The target was a 4Fe-4S dicluster domain-containing protein from Hydrogenophaga.

Target sequence: MASPESRKALPVIDPARCTGCGWCVGVCPPRVLSLHAVPDWQKKSHLDDAAGCTGCARCAVRCPFDAIAMRRIPDPPPGC

Starting nanobody, numbered sequentially along the chain: QVQLVESGGGLVQAGGSLRLSCAASGITSPIFLMAWYRQDPGKQRALVARIFINGLIEYDDSVKGRFTISRDNAKNTVHLQMNSLKPEDTAVYYCNAIDMRRFKAYWGQGTQVTVSS

The two are predicted to dock like this:
Amino acid sequence: MASPESRKALPVIDPARCTGCGWCVGVCPPRVLSLHAVPDWQKKSHLDDAAGCTGCARCAVRCPFDAIAMRRIPDPPPGC
Amino acid sequence: QVQLVESGGGLVQAGGSLRLSCAASGITSPIFLMAWYRQDPGKQRALVARIFINGLIEYDDSVKGRFTISRDNAKNTVHLQMNSLKPEDTAVYYCNAIDMRRFKAYWGQGTQVTVSS
């Protein structure tokens, strides 16, 4: 219950659409995104710190390839 | 039909170790994250650790340095290595998985961990 991540949306990167252009890295105010190497000399966007993400969606809005969707993690079931 | 099956719980002395495992079956899309939660009676489930499909790992502060989460993406299995156990770690531990396609959460039935002093 103490964690704000359970209530905010996180960026979900689609590796098939991501080109590694780096726009999302540059616009992320808390700097929780970076480019990570993947096979075949490619780089893809990578969420480095989910707790540090504020859910602002700038990465998704600025992605020219529509590779990032903001998604909220569902809450755990309520207690009885 | 999706099933998450936890195993590895039990009774252990303080300072001891346990390894929890959870196997997810019936999920046809990639799993965005797998996680362990724990619950005391009458309280809400609290996040212990989670591991994302991209390899990012996050821990609750109370378990950092003592617990290690890992996953096997090919088998849709997540593990929690629990070292230096304390009586405060006593709880029912639940496995959680969230699929990429529908972003639906699946839960196991839980496994009891009891740490005696």

Nothing was tested at the bench, and all structures and changes in binding were computed predictions.

## Mutant 1: R50W

The swap R50W in the binder's CDR2 left predicted binding about the same. The arginine had only grazed target E5, A50 and I73, whereas the tryptophan settled against I73. This added hydrophobic contact brought no net benefit, and the starting design remained the running best.

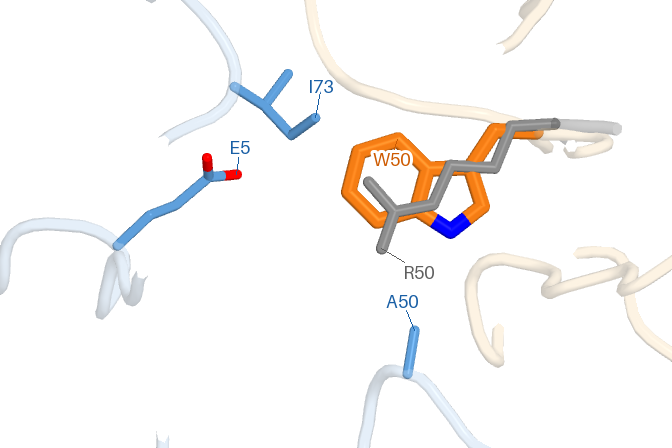
R50W near target E5, A50 and I73, with the old side chain in gray, the new one in orange and the target's residues in blue. Dashes in these pictures mark polar contacts in a single prediction; only those that persist from model to model count as bonds in the text.

## Mutant 2: E58R

Reversing a CDR2 charge with E58R gave a predicted gain. The glutamate had hydrogen-bonded to the backbone of target A50 and A51, but lay close to the like charge of D49. The arginine instead rested against target E5 and A51 and formed a salt bridge with E5, so repulsion had probably been traded for attraction.

Elsewhere, binder R50 gained a hydrogen bond to target S3 and packing against I73, and binder R102 gained a backbone hydrogen bond to target R71. Binder M100 and F103 lost their packing against target V12 and I73, respectively. This mutant became the running best.

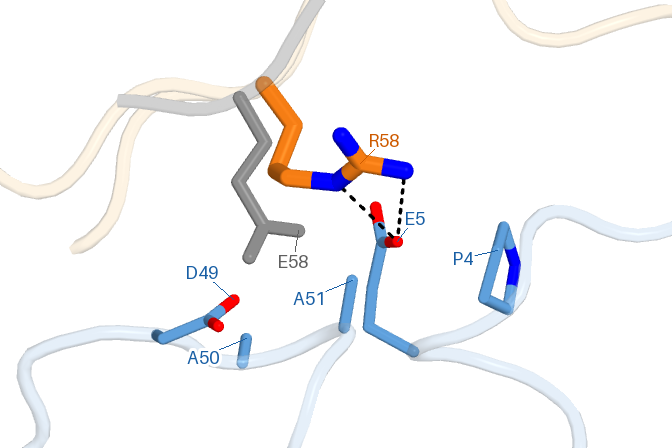
E58R beside target E5, D49, A50 and A51.

## Mutant 3: M100F and R102S

Together, the CDR3 swaps M100F and R102S made a better predicted binder. The methionine had only brushed target V12, I13 and R71, while the phenylalanine packed against V12. The serine kept the bond to target R71, which depended on the backbone, and binder I98 lost its packing against target I73. Better coverage of V12 may have helped, as may removing a positive charge near R71, but neither swap was tried alone. Both joined E58R in the running best.

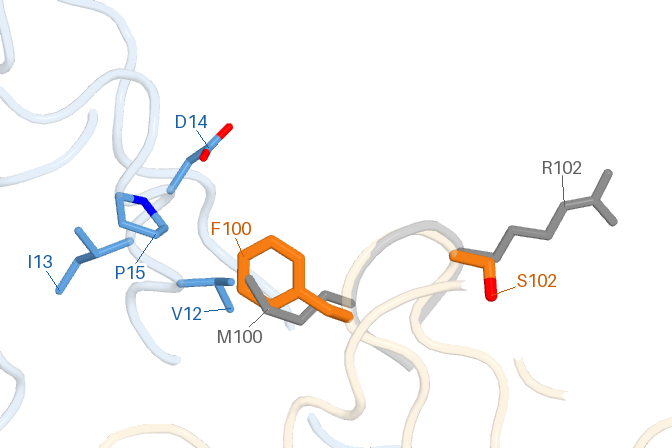
The M100F and R102S mutant around target V12, I13, D14 and P15.

## Mutant 4: F103Q

With F103Q in CDR3, the nanobody was predicted to bind far worse. The phenylalanine had lain against target V12, R71, R72 and P74, and the mutant could not be placed reliably on the target. A flexible, polar amide was presumably a poor substitute for the broad nonpolar face of the ring.

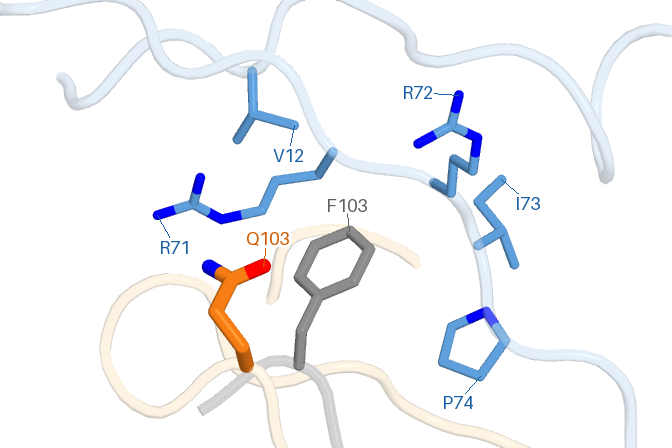
F103Q among target V12, R71, R72 and P74.

## Mutant 5: F32L and L33W

Combining F32L and L33W in CDR1 produced a large predicted loss. In the running best, F32 covered target V12 and L33 leaned on target I73. The mutant had no dependable modelled arrangement, leaving it unclear whether the smaller side chain at 32, the bulkier one at 33 or both were responsible.

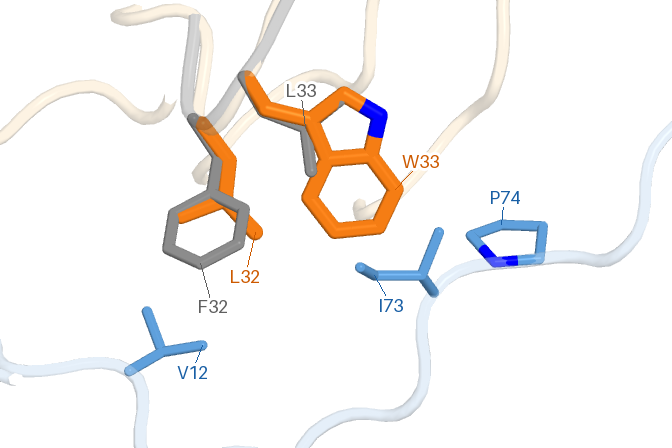
F32L and L33W laid onto the running best's pose, near target V12, I73 and P74.

## Mutant 6: F52Q

The CDR2 swap F52Q was far inferior by the score. The phenylalanine had spanned target L10, A50 and I73, a nonpolar patch assembled from distant parts of the chain. No convincing complex emerged with glutamine, whose amide was probably ill suited to burial on that surface.

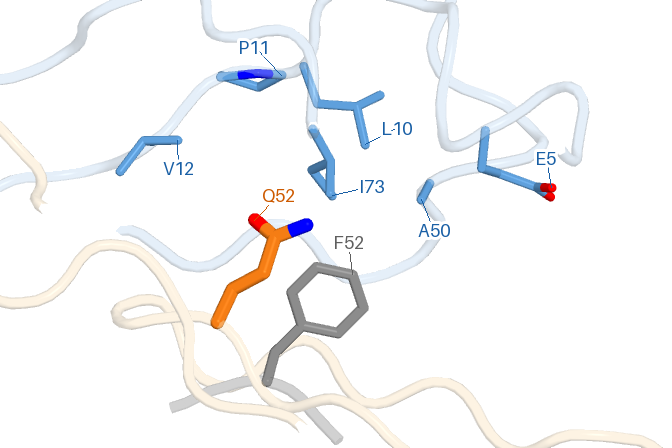
F52Q with target L10, A50, I73 and their neighbours.

## Mutant 7: R50A

Truncating binder R50 through R50A gave a much poorer predicted binder. In the running best, this arginine hydrogen-bonded to target S3, formed a salt bridge with E5 and lay along I73. Alanine offered neither the reach nor the charge for those interactions, which may explain why the mutant's position on the target was uncertain.

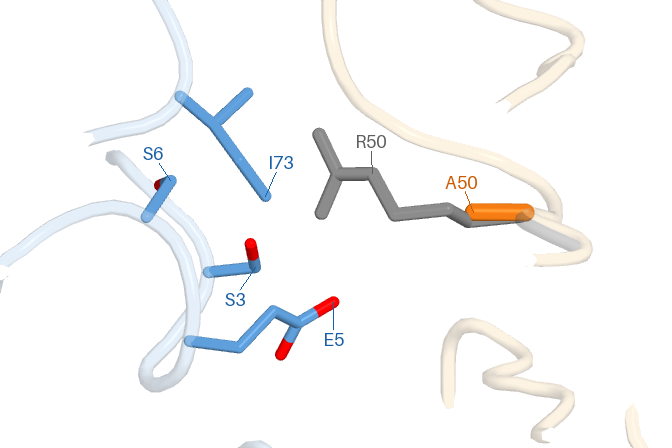
R50A superimposed on the running best's pose, with target S3, E5, S6 and I73.

## Mutant 8: F103W

Enlarging the CDR3 ring with F103W led to a predicted loss. The tryptophan retained packing against target V12, R71, R72 and P74 and added a hydrogen bond to the R72 backbone. Binder F100 also gained contact with target I13 and D14, but binder S102 lost its backbone bond to target R71. The larger ring may have shifted the loop, although the contacts did not clearly explain the result.

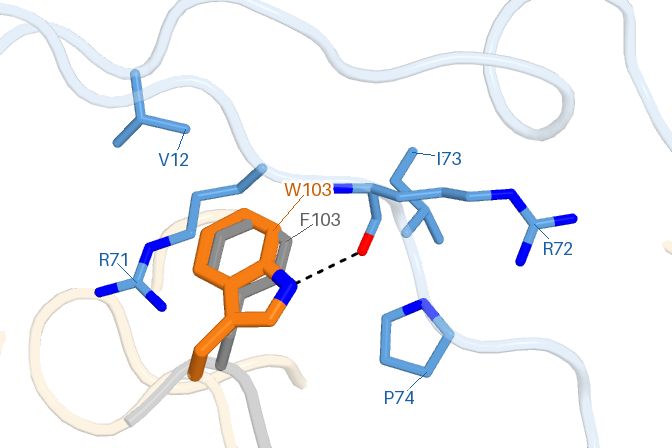
F103W beside target V12, R71, R72 and P74.

## Mutant 9: N54T and F103Q

The mutant carrying N54T and F103Q was predicted to bind much worse. In CDR2, N54 had packed against target H46 and hydrogen-bonded both to it and to the backbone of L47. No reliable pose showed whether threonine could do likewise. Because F103Q had already caused a large loss alone, the effect of N54T remained unknown.

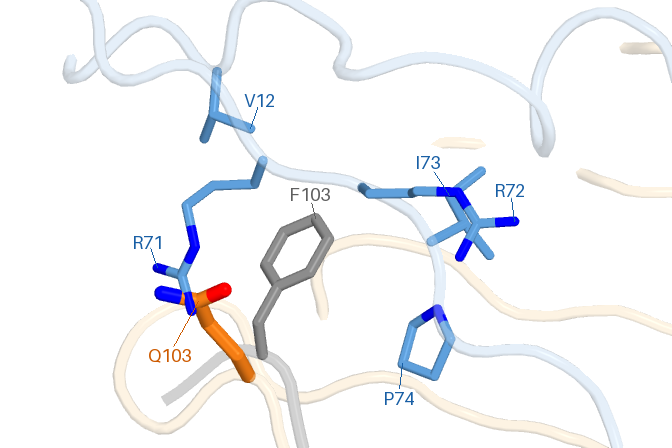
F103Q from the double mutant, overlaid on the running best's pose near target V12, R71, R72 and P74.

## Mutant 10: L33T and R58Q

Pairing L33T with R58Q brought a large predicted loss. The threonine made no lasting contact where leucine had met target I73. The glutamine gave up the salt bridge to target E5 and merely skimmed A50 and A51, while binder R50 lost its hydrogen bond to target S3. Both the lost packing and the lost charge pairing could have contributed.

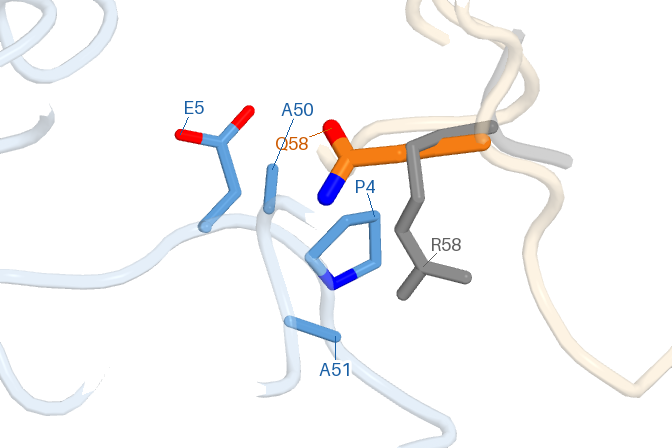
R58Q near target P4, E5, A50 and A51.

## Mutant 11: R58H

On its own, R58H was far inferior to the running best by the score. The histidine held no persistent contact with the target, forfeiting the arginine's packing and salt bridge with E5. Being shorter and mostly uncharged at neutral pH, it probably lacked the means to engage that glutamate.

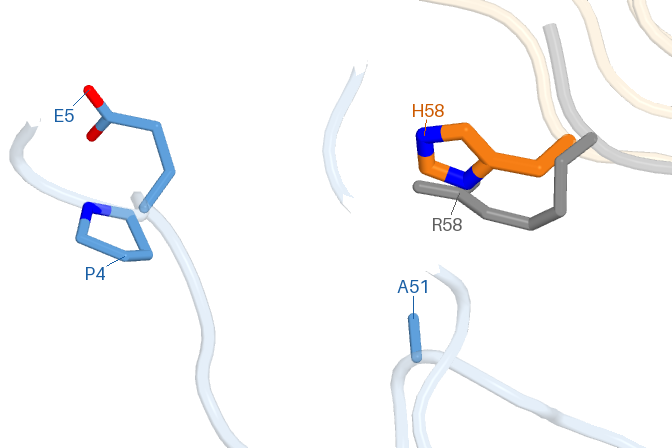
R58H alongside target P4, E5 and A51.

## Mutant 12: F32W and F103E

The swaps F32W and F103E yielded a much poorer predicted binder. Both phenylalanines had touched target V12, and the mutant found no trustworthy placement. Glutamate might have seemed a partner for target R71 or R72, but it put a charge where a nonpolar ring had packed. The loss resembled that of F103Q, though a contribution from F32W could not be excluded.

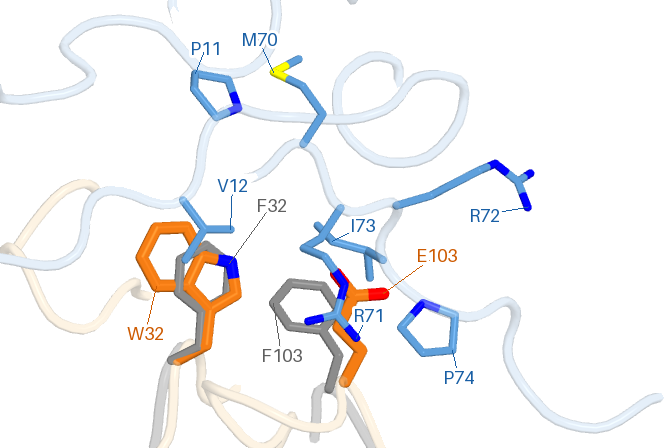
F103E and F32W laid onto the running best's pose, around target V12, R71, R72 and P74.

## Mutant 13: R50I

Introducing a branched hydrophobic residue through R50I caused a large predicted loss. Isoleucine could in principle pack against target I73, but could not reproduce the arginine's polar bonds to S3 and E5, and the modelled complex was uncertain. Taken with R50A, this suggested that the running best relied on arginine's length and charged tip.

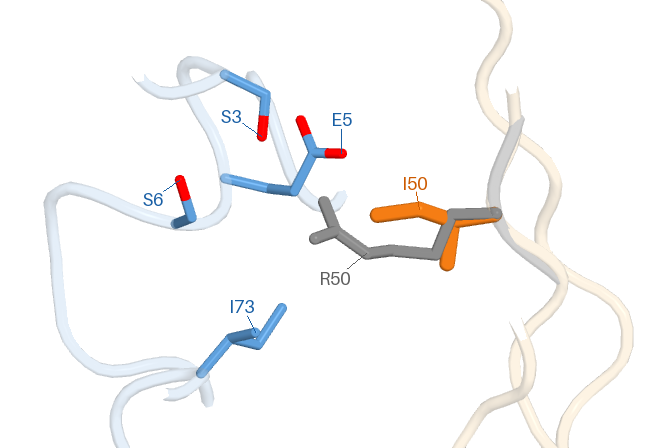
R50I overlaid on the running best's pose, beside target S3, E5, S6 and I73.

## Mutant 14: F52M

The F52M mutant was predicted to bind far worse. Methionine preserved the hydrophobic character of the side chain facing target L10, A50 and I73, yet no well-defined binding mode resulted. Since glutamine had also fared badly, the patch seemed to need the flat, rigid shape of the ring.

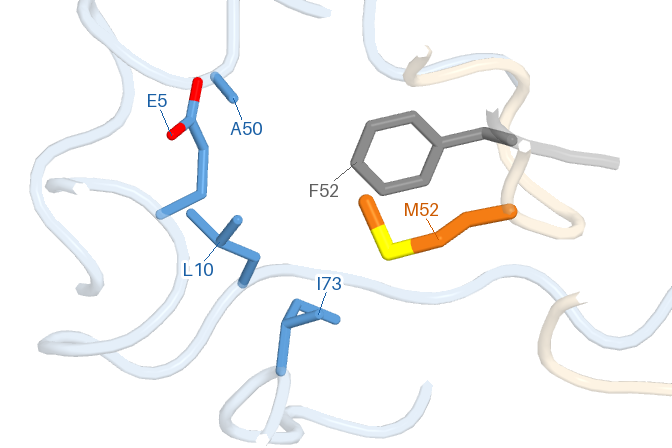
F52M among target E5, L10, A50 and I73.

## Mutant 15: T28S and R58F

By the score, T28S with R58F was greatly inferior. Neither threonine nor serine at CDR1 position 28 engaged the target consistently. The phenylalanine at 58 lay against target S3, P4 and E5 but could not form a salt bridge. Losing that bridge was the likelier cause, although the swaps were not separated.

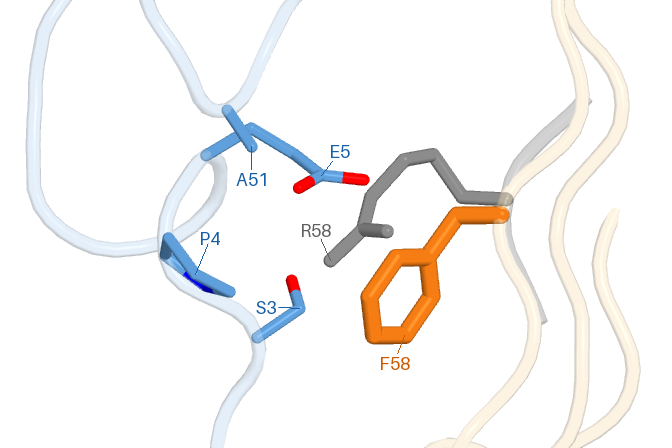
R58F with target S3, P4, E5 and A51.

## Mutant 16: F32L and R58E

A large predicted loss followed from F32L and R58E. The first swap removed a ring from target V12, and the second restored a negative charge near target E5 and D49. Repulsion was plausible, given the earlier gain from E58R, but the mutant could not be positioned with confidence and the share due to F32L was unresolved.

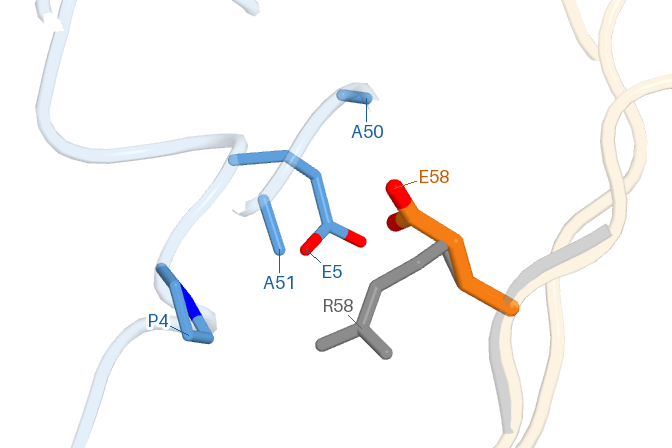
R58E superimposed on the running best's pose, near target P4, E5, A50 and A51.

## Mutant 17: F103V

F103V made the nanobody a far poorer predicted binder. Valine was nonpolar but probably too short to span target V12, R71, R72 and P74 as phenylalanine had, and no reliable complex was obtained. Of the replacements tried at this position, only the aromatic tryptophan had preserved a defined pose.

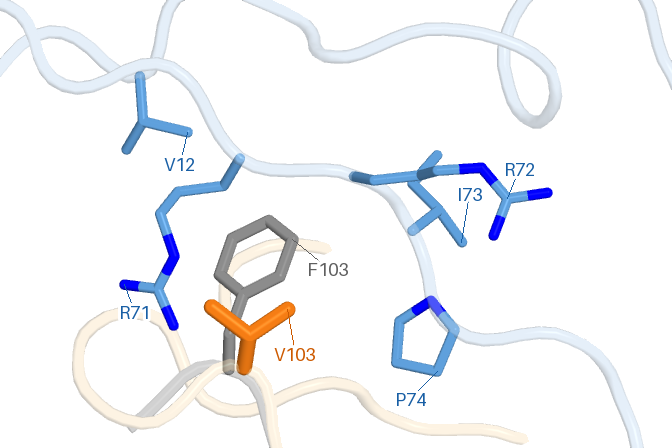
F103V next to target V12, R71, R72 and P74.

## The resulting design and the target's preferences

The best design overall was mutant 3, carrying E58R, M100F and R102S. It was predicted to bind far better than the starting nanobody, and its interface was modelled with confidence.

Final sequence: QVQLVESGGGLVQAGGSLRLSCAASGITSPIFLMAWYRQDPGKQRALVARIFINGLIRYDDSVKGRFTISRDNAKNTVHLQMNSLKPEDTAVYYCNAIDFRSFKAYWGQGTQVTVSS

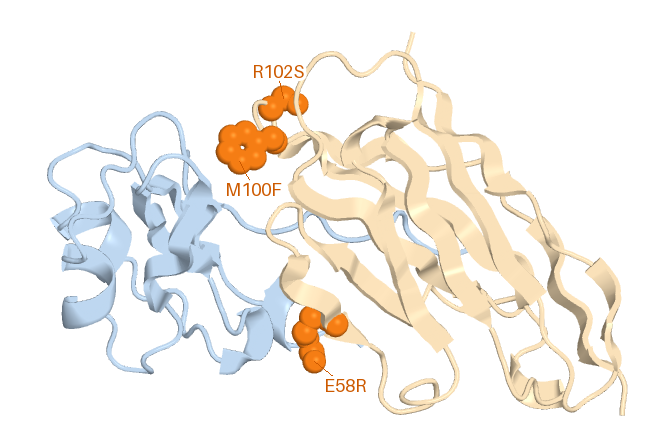
The whole final complex, with the target in pale blue, the binder in pale orange and the side chains from E58R, M100F and R102S as orange spheres.

The predictions favored a binder that paired positive charge with closely fitted aromatic packing. Arginines at binder positions 50 and 58 both engaged target E5. Phenylalanine was preferred at 52, over target L10, A50 and I73, and at 103, against target V12, R71, R72 and P74. Binder F100, also on target V12, was favored in combination with S102.

Other contacts belonged to the favored interface without being tested singly. Binder F32 and L33 covered target V12 and I73, binder N54 hydrogen-bonded to target H46 and L47, and framework residues Y37, R45 and W107 met the target's P76–P77 stretch.

The predictions argued against an acidic or neutral residue at binder position 58, a short nonpolar one at 50, and loss of the ring at 52 or 103. Extra bulk was no sure remedy, since tryptophan brought no predicted gain at 50 in the starting design and a predicted loss at 103.